The target is a nuclease from an Erysipelotrichaceae bacterium, and the sequence shown may be one domain of it.

Target: MNFVTYFTYKAVLNKIVDADTLDATLDLGFSVFKKVRCRLAGINAPELSTPEGKIAKQFLIETLPLNSEITVESKGYDKYGRSIAVIYFNGESINKKLLDTGHAVPYI

Starting binder, a minibinder of 73 residues: LRRLIRRLERLRMSAIRALRYYWERYARYQRQQQQGGSQQVRQQMQRDSRIKEALRQMIVALTRMIEALEAML

Everything below is computed, not measured: the structures come from a model, each verdict is a prediction read from its score for the interface, and whether any of these designs really binds is unknown.

## Y26S

Problem. Position 26 lies in helix 1 of the binder and holds a tyrosine. The first mutant, made from the starting design, puts serine there, trading a large aromatic side chain for a small polar one. How does it compare?

Solution. The two come out about level by the score, so the starting design remains the best design so far and Y26 stays. In that design, the binder's Y26 packs against T50 and P51 of the target. S26 is too short to do the same and only grazes the target's E52. The binder's Q30 also loses its hydrogen bond to the backbone of the target's S49. These losses would suggest a weaker interface, yet the score hardly moves, and the contacts don't explain why.

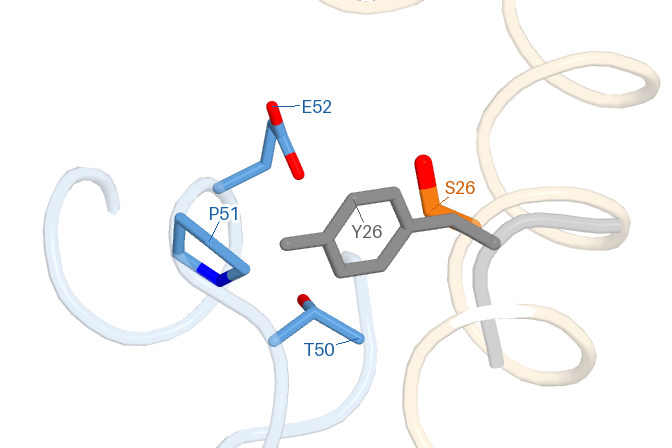
Close-up of Y26S with the target's T50, P51 and E52; the old side chain is gray, the new one orange and the target's residues blue. Only one of the repeated predictions is pictured each time, with dashes for its possible hydrogen bonds; the text goes by what most predictions agree on, which may be fewer bonds.

## I59A

Problem. Position 59 is in helix 2 of the binder. The substitution I59A keeps the side chain apolar but cuts it down to a single methyl group. Does the starting design tolerate the trim?

Solution. This mutant is inferior by the score, and I59 is kept. The isoleucine makes only light contact with the target's L99 and G102, whereas A59 isn't placed with any confidence. A likely reason is size: alanine has less apolar surface to offer the target. The drop suggests that even a light contact can matter here.

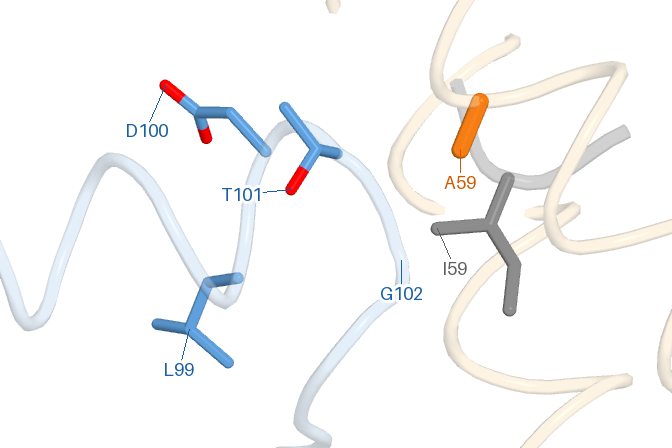
Close-up of I59A with the target's L99, D100, T101 and G102.

## K52S

Problem. Position 52, also in the binder's helix 2, holds a lysine. K52S replaces a long, positively charged side chain with a short, neutral, polar one. What does the starting design gain or lose?

Solution. K52S is predicted to bind far better, and it becomes the best design so far, with S52 carried forward. That is surprising at first sight, because the binder's K52 packs on the target's E52 and forms a salt bridge with it. S52 still packs on E52, but the charge pairing is gone. The gains appear elsewhere: the binder's Q30 now also hydrogen-bonds to the side chain of the target's S49 and packs on it, and the binder's R31 forms a salt bridge with the target's E47. These new contacts in helix 1 may outweigh the lost one, though the model doesn't show how a change at position 52 brings them about.

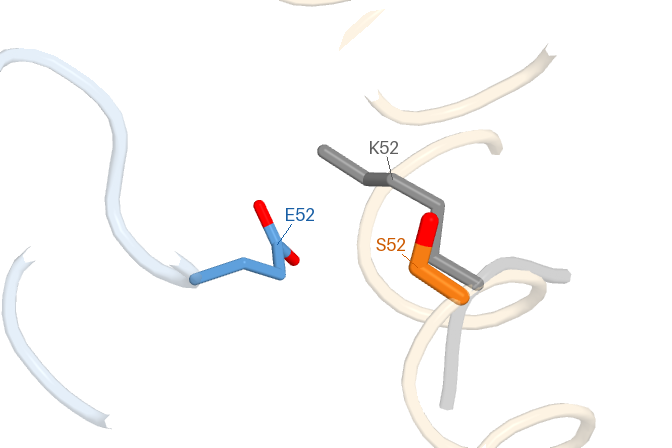
Close-up of K52S with the target's E52.

## S49H

Problem. The binder has a serine of its own at position 49, in helix 2, not to be confused with the target's S49. S49H exchanges it for histidine, which is larger and carries an aromatic ring. How does the mutant fare against the best design so far?

Solution. It is far inferior by the score, and the binder keeps S49. That serine hydrogen-bonds to the target's E52. The model can't settle on a position for H49, so no dependable partner for E52 is left at this site. Losing that bond fits the fall, but the contacts don't reveal why histidine fails to take over the role.

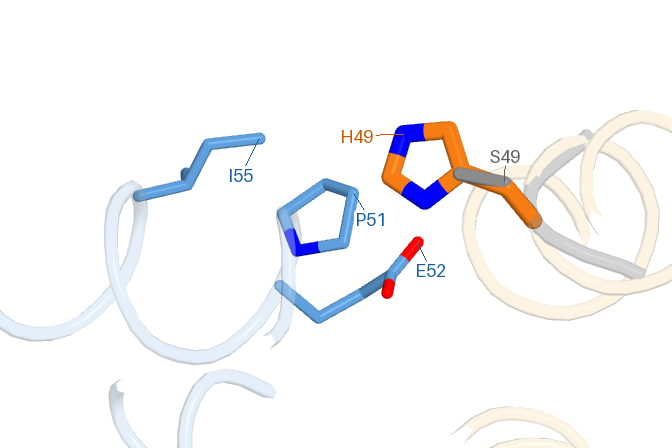
Close-up of S49H, the variant laid onto the earlier design's pose, with the target's P51, E52 and I55.

## Q30T

Problem. Position 30 is in the binder's helix 1. Q30T keeps a neutral, polar side chain but makes it shorter. Is polarity enough at this position?

Solution. Apparently not: the mutant is predicted to bind far worse, and Q30 stays. Glutamine hydrogen-bonds to both the backbone and the side chain of the target's S49, and packs on that residue. T30 keeps the backbone bond and the packing but loses the bond to the side chain. Elsewhere, the binder's R20 loses its hydrogen bond to the backbone of the target's P106, and W23 no longer packs on H103 and A104, while M13 gains packing on I108. The shorter reach of threonine probably contributes, but with so much shifting at once, its share can't be separated.

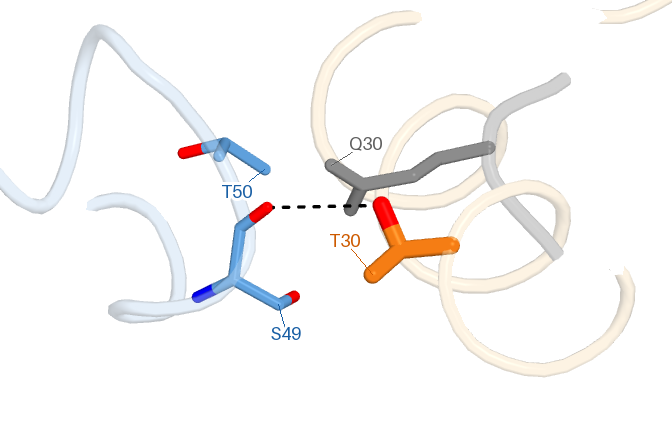
Close-up of Q30T with the target's S49 and T50.

## Q30M

Problem. The same glutamine is now replaced by methionine, which is of similar length but apolar. Is length enough?

Solution. Q30M is also far worse by the score, so glutamine is retained. M30 has no confident placement in the model, and the paired hydrogen bonds to the target's S49 disappear with Q30. Methionine's side chain is poorly suited to replacing them, which probably accounts for at least part of the loss.

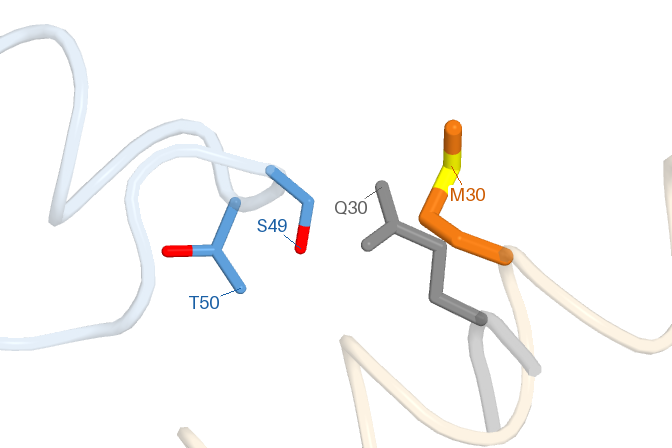
Close-up of Q30M with the target's S49 and T50.

## Q30R

Problem. Arginine is long and can form hydrogen bonds, but it also brings a positive charge. What does Q30R do to the best design so far?

Solution. Here too the predicted binding is far worse, and Q30 remains. R30 keeps the hydrogen bond to the backbone of the target's S49 but loses both the bond to its side chain and the packing. It also sits near the target's K54, another positive charge, and repulsion between the two is a plausible cost. Taken together, the three mutants at this position suggest that glutamine's combination of length and uncharged polarity is hard to replace.

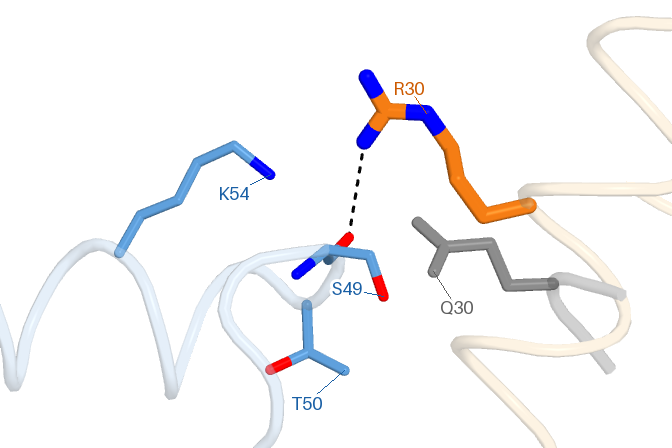
Close-up of Q30R with the target's S49, T50 and K54.

## V60A

Problem. Position 60 is in the binder's helix 2. V60A shortens one small apolar side chain to an even smaller one. Does it matter?

Solution. It does: the mutant is superior by the score and becomes the best design so far, carrying A60 along with S52. The contact itself looks the same before and after, since V60 and A60 both pack on the target's T101. Nothing else in the contacts accounts for the gain, so its cause stays open.

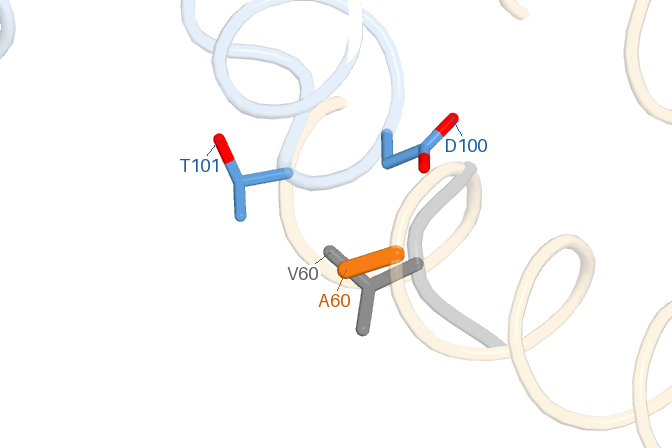
Close-up of V60A with the target's D100 and T101.

## G36Q

Problem. G36 belongs to the loop between the binder's two helices. G36Q gives this bare position a long polar side chain. Can it find something to do?

Solution. The score stays practically where it was, and G36 is kept. Neither the glycine nor Q36 makes a steady contact with the target. A substitution this far from the interface would be expected to have little direct effect on it, and that matches the result.

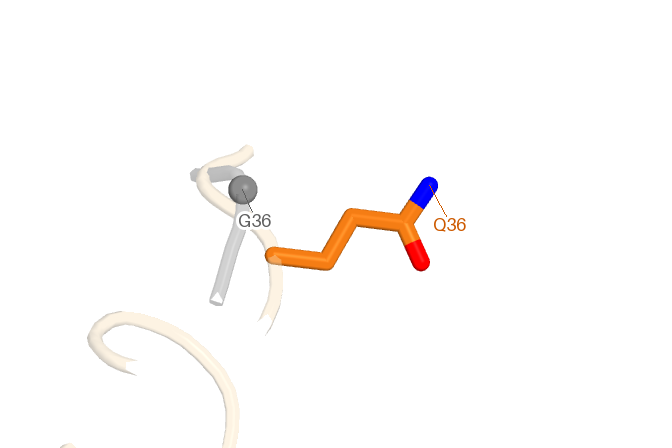
Close-up of G36Q, where no target residue is close enough to be drawn.

## A27R

Problem. A27 lies in helix 1 of the binder. A27R turns a very small side chain into a long, positively charged one. What is the effect?

Solution. The mutant is far inferior by the score, so A27 stays. The alanine only brushes the target's E47 and T50. With E47 so close, one might hope for a charge pair, but the model finds no dependable position for R27. The likeliest reading is that the small space beside alanine doesn't suit so large a side chain.

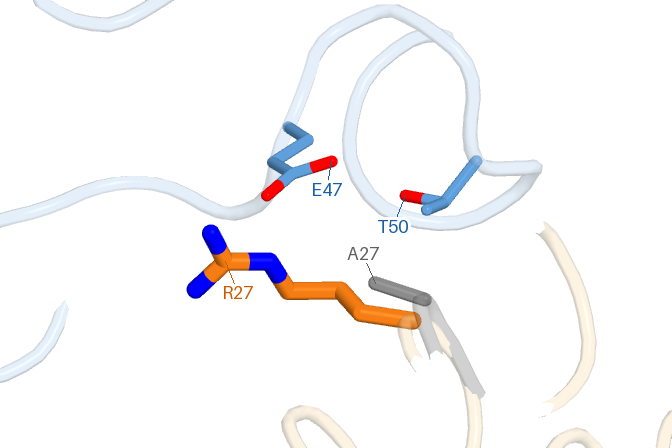
Close-up of A27R, the variant laid onto the earlier design's pose, with the target's E47 and T50.

## I59E

Problem. Back at position 59 in helix 2, the apolar isoleucine gives way to a negatively charged glutamate. How does I59E compare with the best design so far?

Solution. It is predicted to bind far worse, and I59 is retained. In the current design, the isoleucine packs on the target's G102, while E59 can't be placed with confidence. The target's D100 is also nearby in sequence, but the model reports no clash of charges, so the safer inference is simply that a charged group is a poor substitute for an apolar one here.

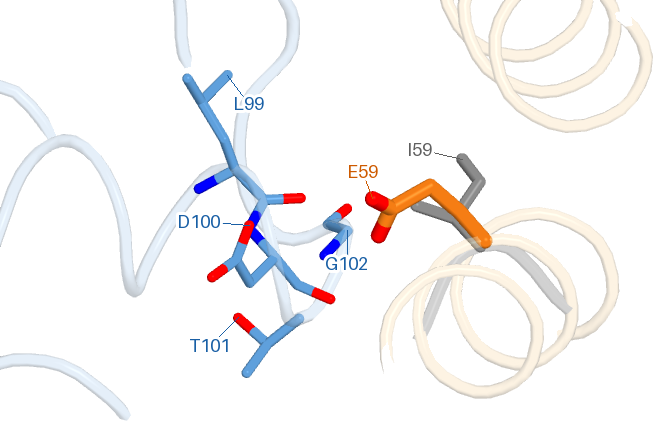
Close-up of I59E, the variant laid onto the earlier design's pose, with the target's L99, D100, T101 and G102.

## I59Q

Problem. Glutamine removes the charge but keeps the polarity. Does I59Q do any better as a replacement for isoleucine?

Solution. It is still inferior by the score, though not by as much as the glutamate, and I59 stays. Q59 does find partners: it hydrogen-bonds to the backbone of the target's L99 and G102. What it gives up is the isoleucine's packing on G102. The new bonds evidently don't make up the difference in the model, which suggests that this spot favors an apolar side chain. Counting hydrogen bonds alone would have given the wrong forecast.

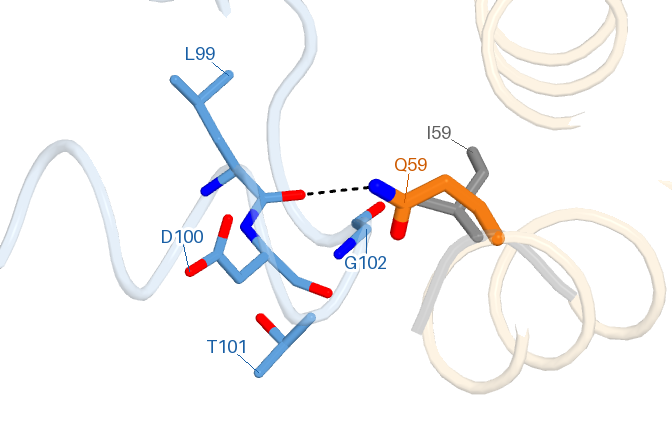
Close-up of I59Q with the target's L99, D100, T101 and G102.

## L19Y

Problem. L19 is in the binder's helix 1. L19Y replaces a branched apolar side chain with a larger aromatic one that ends in a polar hydroxyl. What follows?

Solution. The predicted binding is far worse, and the binder keeps L19. Leucine touches the target's G102 and V105 only lightly, yet Y19 has no trustworthy position at all. The extra bulk may not fit at this point, although the contacts don't prove it.

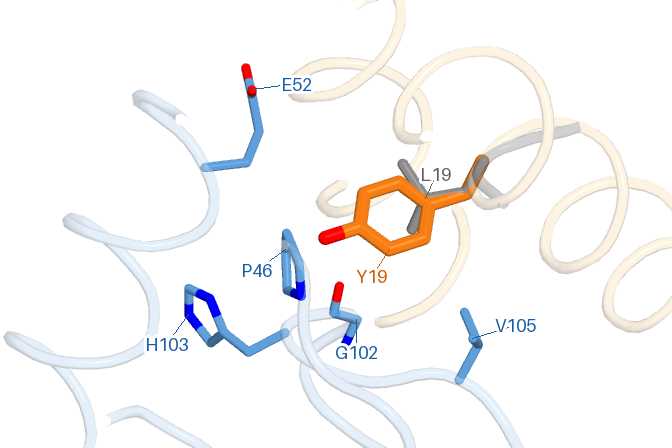
Close-up of L19Y, the variant laid onto the earlier design's pose, with the target's P46, E52, G102, H103 and V105.

## A27P

Problem. Position 27 in helix 1 is tried again, this time with proline, which is compact and uncharged but has a rigid ring. Is a modest size enough to make it acceptable?

Solution. A27P is inferior by the score, and alanine is kept once more. P27 makes no steady contact with the target. The binder's Q30 loses both hydrogen bonds to the target's S49, and I16 no longer packs on P106. Two gains, a hydrogen bond from R56 to H103 and one from T63 to the backbone of D100, don't rescue the score. Proline is a poor fit within a helix, so a disturbed helix 1 is a reasonable explanation for the losses at its neighbors.

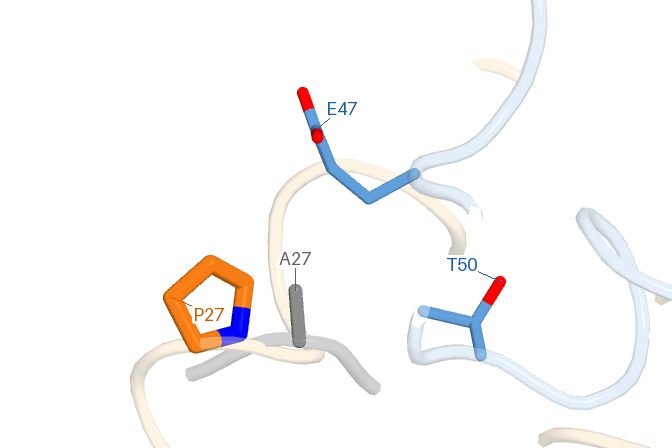
Close-up of A27P with the target's E47 and T50.

## I16Y

Problem. I16 is in the binder's helix 1. I16Y exchanges a purely apolar side chain for an aromatic one with a hydroxyl group. How does the best design so far respond?

Solution. The mutant is superior by the score and becomes the best design so far, so Y16 joins S52 and A60. Isoleucine packs on the target's V105 and P106. Y16 keeps both contacts, adds packing on L99 and hydrogen-bonds to the L99 backbone. The binder's M13 also gains packing on P106, and T63 a hydrogen bond to the backbone of D100, while R20 loses its bond to the backbone of P106. Tyrosine's larger ring and polar end probably let it do two jobs where isoleucine does one.

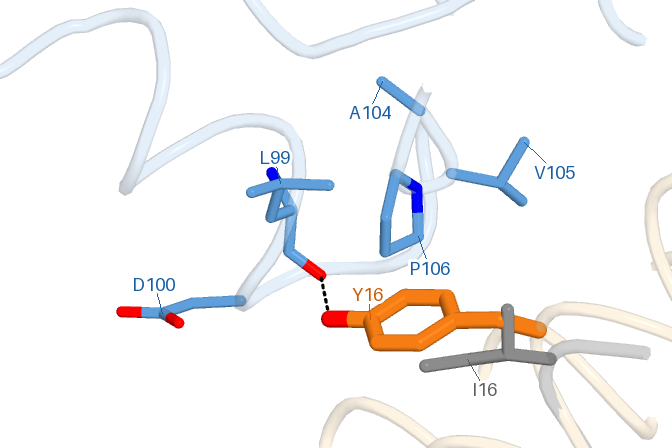
Close-up of I16Y with the target's L99, D100, A104, V105 and P106.

## M13L

Problem. M13 sits one helical turn before Y16. M13L swaps one apolar side chain for another, shorter and branched. Does the exchange show in the score?

Solution. Hardly: the two designs rank about equal, and M13 stays. Methionine packs on the target's P106, while L13 makes no steady contact. The binder's T63 also loses its hydrogen bond to the backbone of D100. Since the score barely responds, neither contact seems decisive in the model.

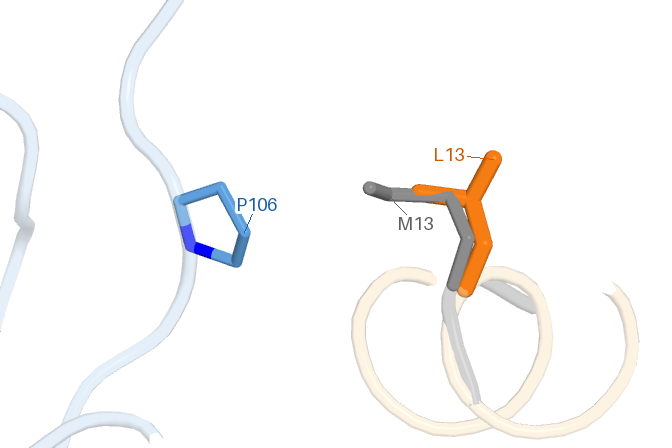
Close-up of M13L with the target's P106.

## A60L

Problem. Position 60 in helix 2 now holds alanine. A60L makes the side chain larger again while keeping it apolar. Does the added bulk pay?

Solution. There is no real difference by the score, and A60 is kept. Alanine packs on the target's T101; L60 only skims D100 and T101. The binder's R12 gains a salt bridge with D100, but this brings no visible advantage. More apolar bulk evidently doesn't guarantee better contact here.

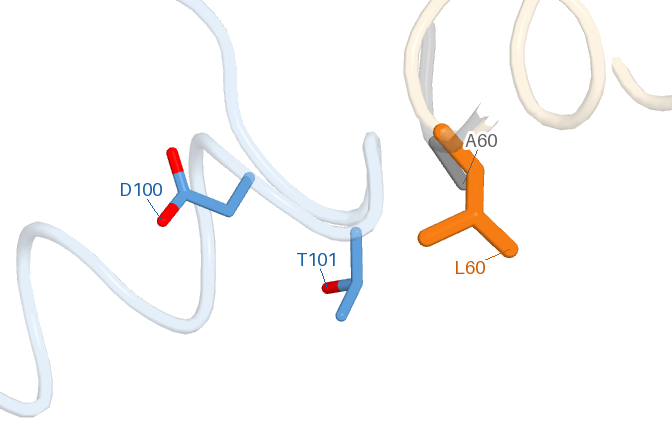
Close-up of A60L with the target's D100 and T101.

## S49Q

Problem. The binder's S49, in helix 2, is replaced by glutamine, which is longer but still neutral and polar. Can it do the serine's work?

Solution. It can, more or less: the mutant ranks level with the best design so far, which therefore stands with S49 in place. Q49 keeps the hydrogen bond to the target's E52 and adds packing on P51 and E52. The binder's R56 gains a salt bridge with E52 but loses its hydrogen bond to the backbone of T101. Those changes may roughly cancel out. Keeping the bond to E52 also sets glutamine apart from the histidine tried earlier.

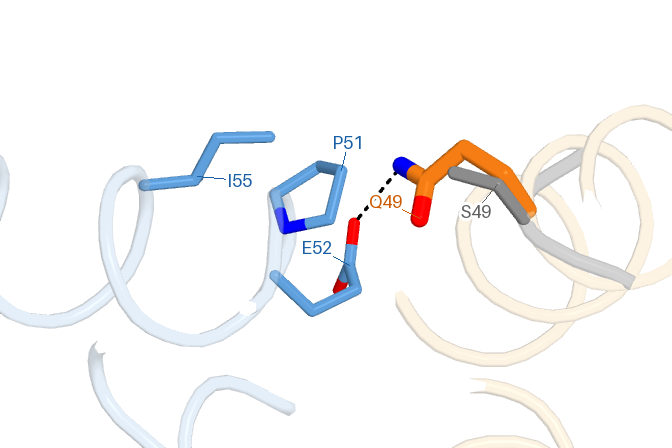
Close-up of S49Q with the target's P51, E52 and I55.

## What this target wants from a binder

The overall best design carries I16Y/K52S/V60A, and is predicted to bind far better than the starting one.

Final binder: LRRLIRRLERLRMSAYRALRYYWERYARYQRQQQQGGSQQVRQQMQRDSRISEALRQMIAALTRMIEALEAML

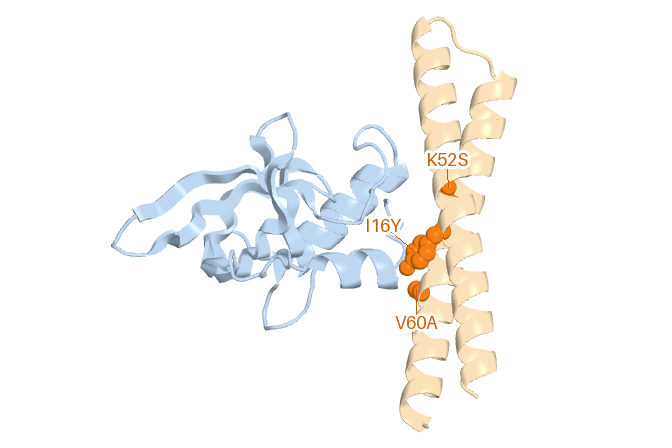
The whole final complex, with the target in pale blue, the binder in pale orange and the side chains that differ from the start as orange spheres.

The predictions favor a binder that lays two helices against the target's stretches from A45 to E52 and from K96 to P106. In helix 1, position 16 favors an aromatic side chain with a polar end, able to pack on L99, V105 and P106 and bond to the L99 backbone. Position 30 favors glutamine facing the target's S49: threonine, methionine and arginine all score far worse. Position 19 favors leucine over tyrosine, and position 27 favors alanine over arginine or proline.

In helix 2, position 59 favors isoleucine; alanine, glutamine and glutamate all lose ground. Position 52 favors serine over lysine, even at the cost of a salt bridge. Position 49 accepts serine or glutamine, both of which bond to the target's E52, but not histidine. Position 60 favors alanine over valine, with leucine about as good as alanine.

Some positions look more forgiving. M13L and G36Q change little, as does Y26S, though that one was tried only in the starting design. Other contacts in the final model remain untested by substitution: W23 packs across A45, P46, E52, H103, A104 and V105, R31 pairs with E47, R56 bonds to the backbone of T101, and E67 pairs with K96 while lying close to the like charge of D100. They are sensible to preserve, but their worth is an assumption.

What the predictions advise against is bulk or a helix-breaking proline at position 27, polarity or charge at position 59, and judging a substitution by its own contacts alone. K52S loses a salt bridge and rises; I59Q gains hydrogen bonds and falls.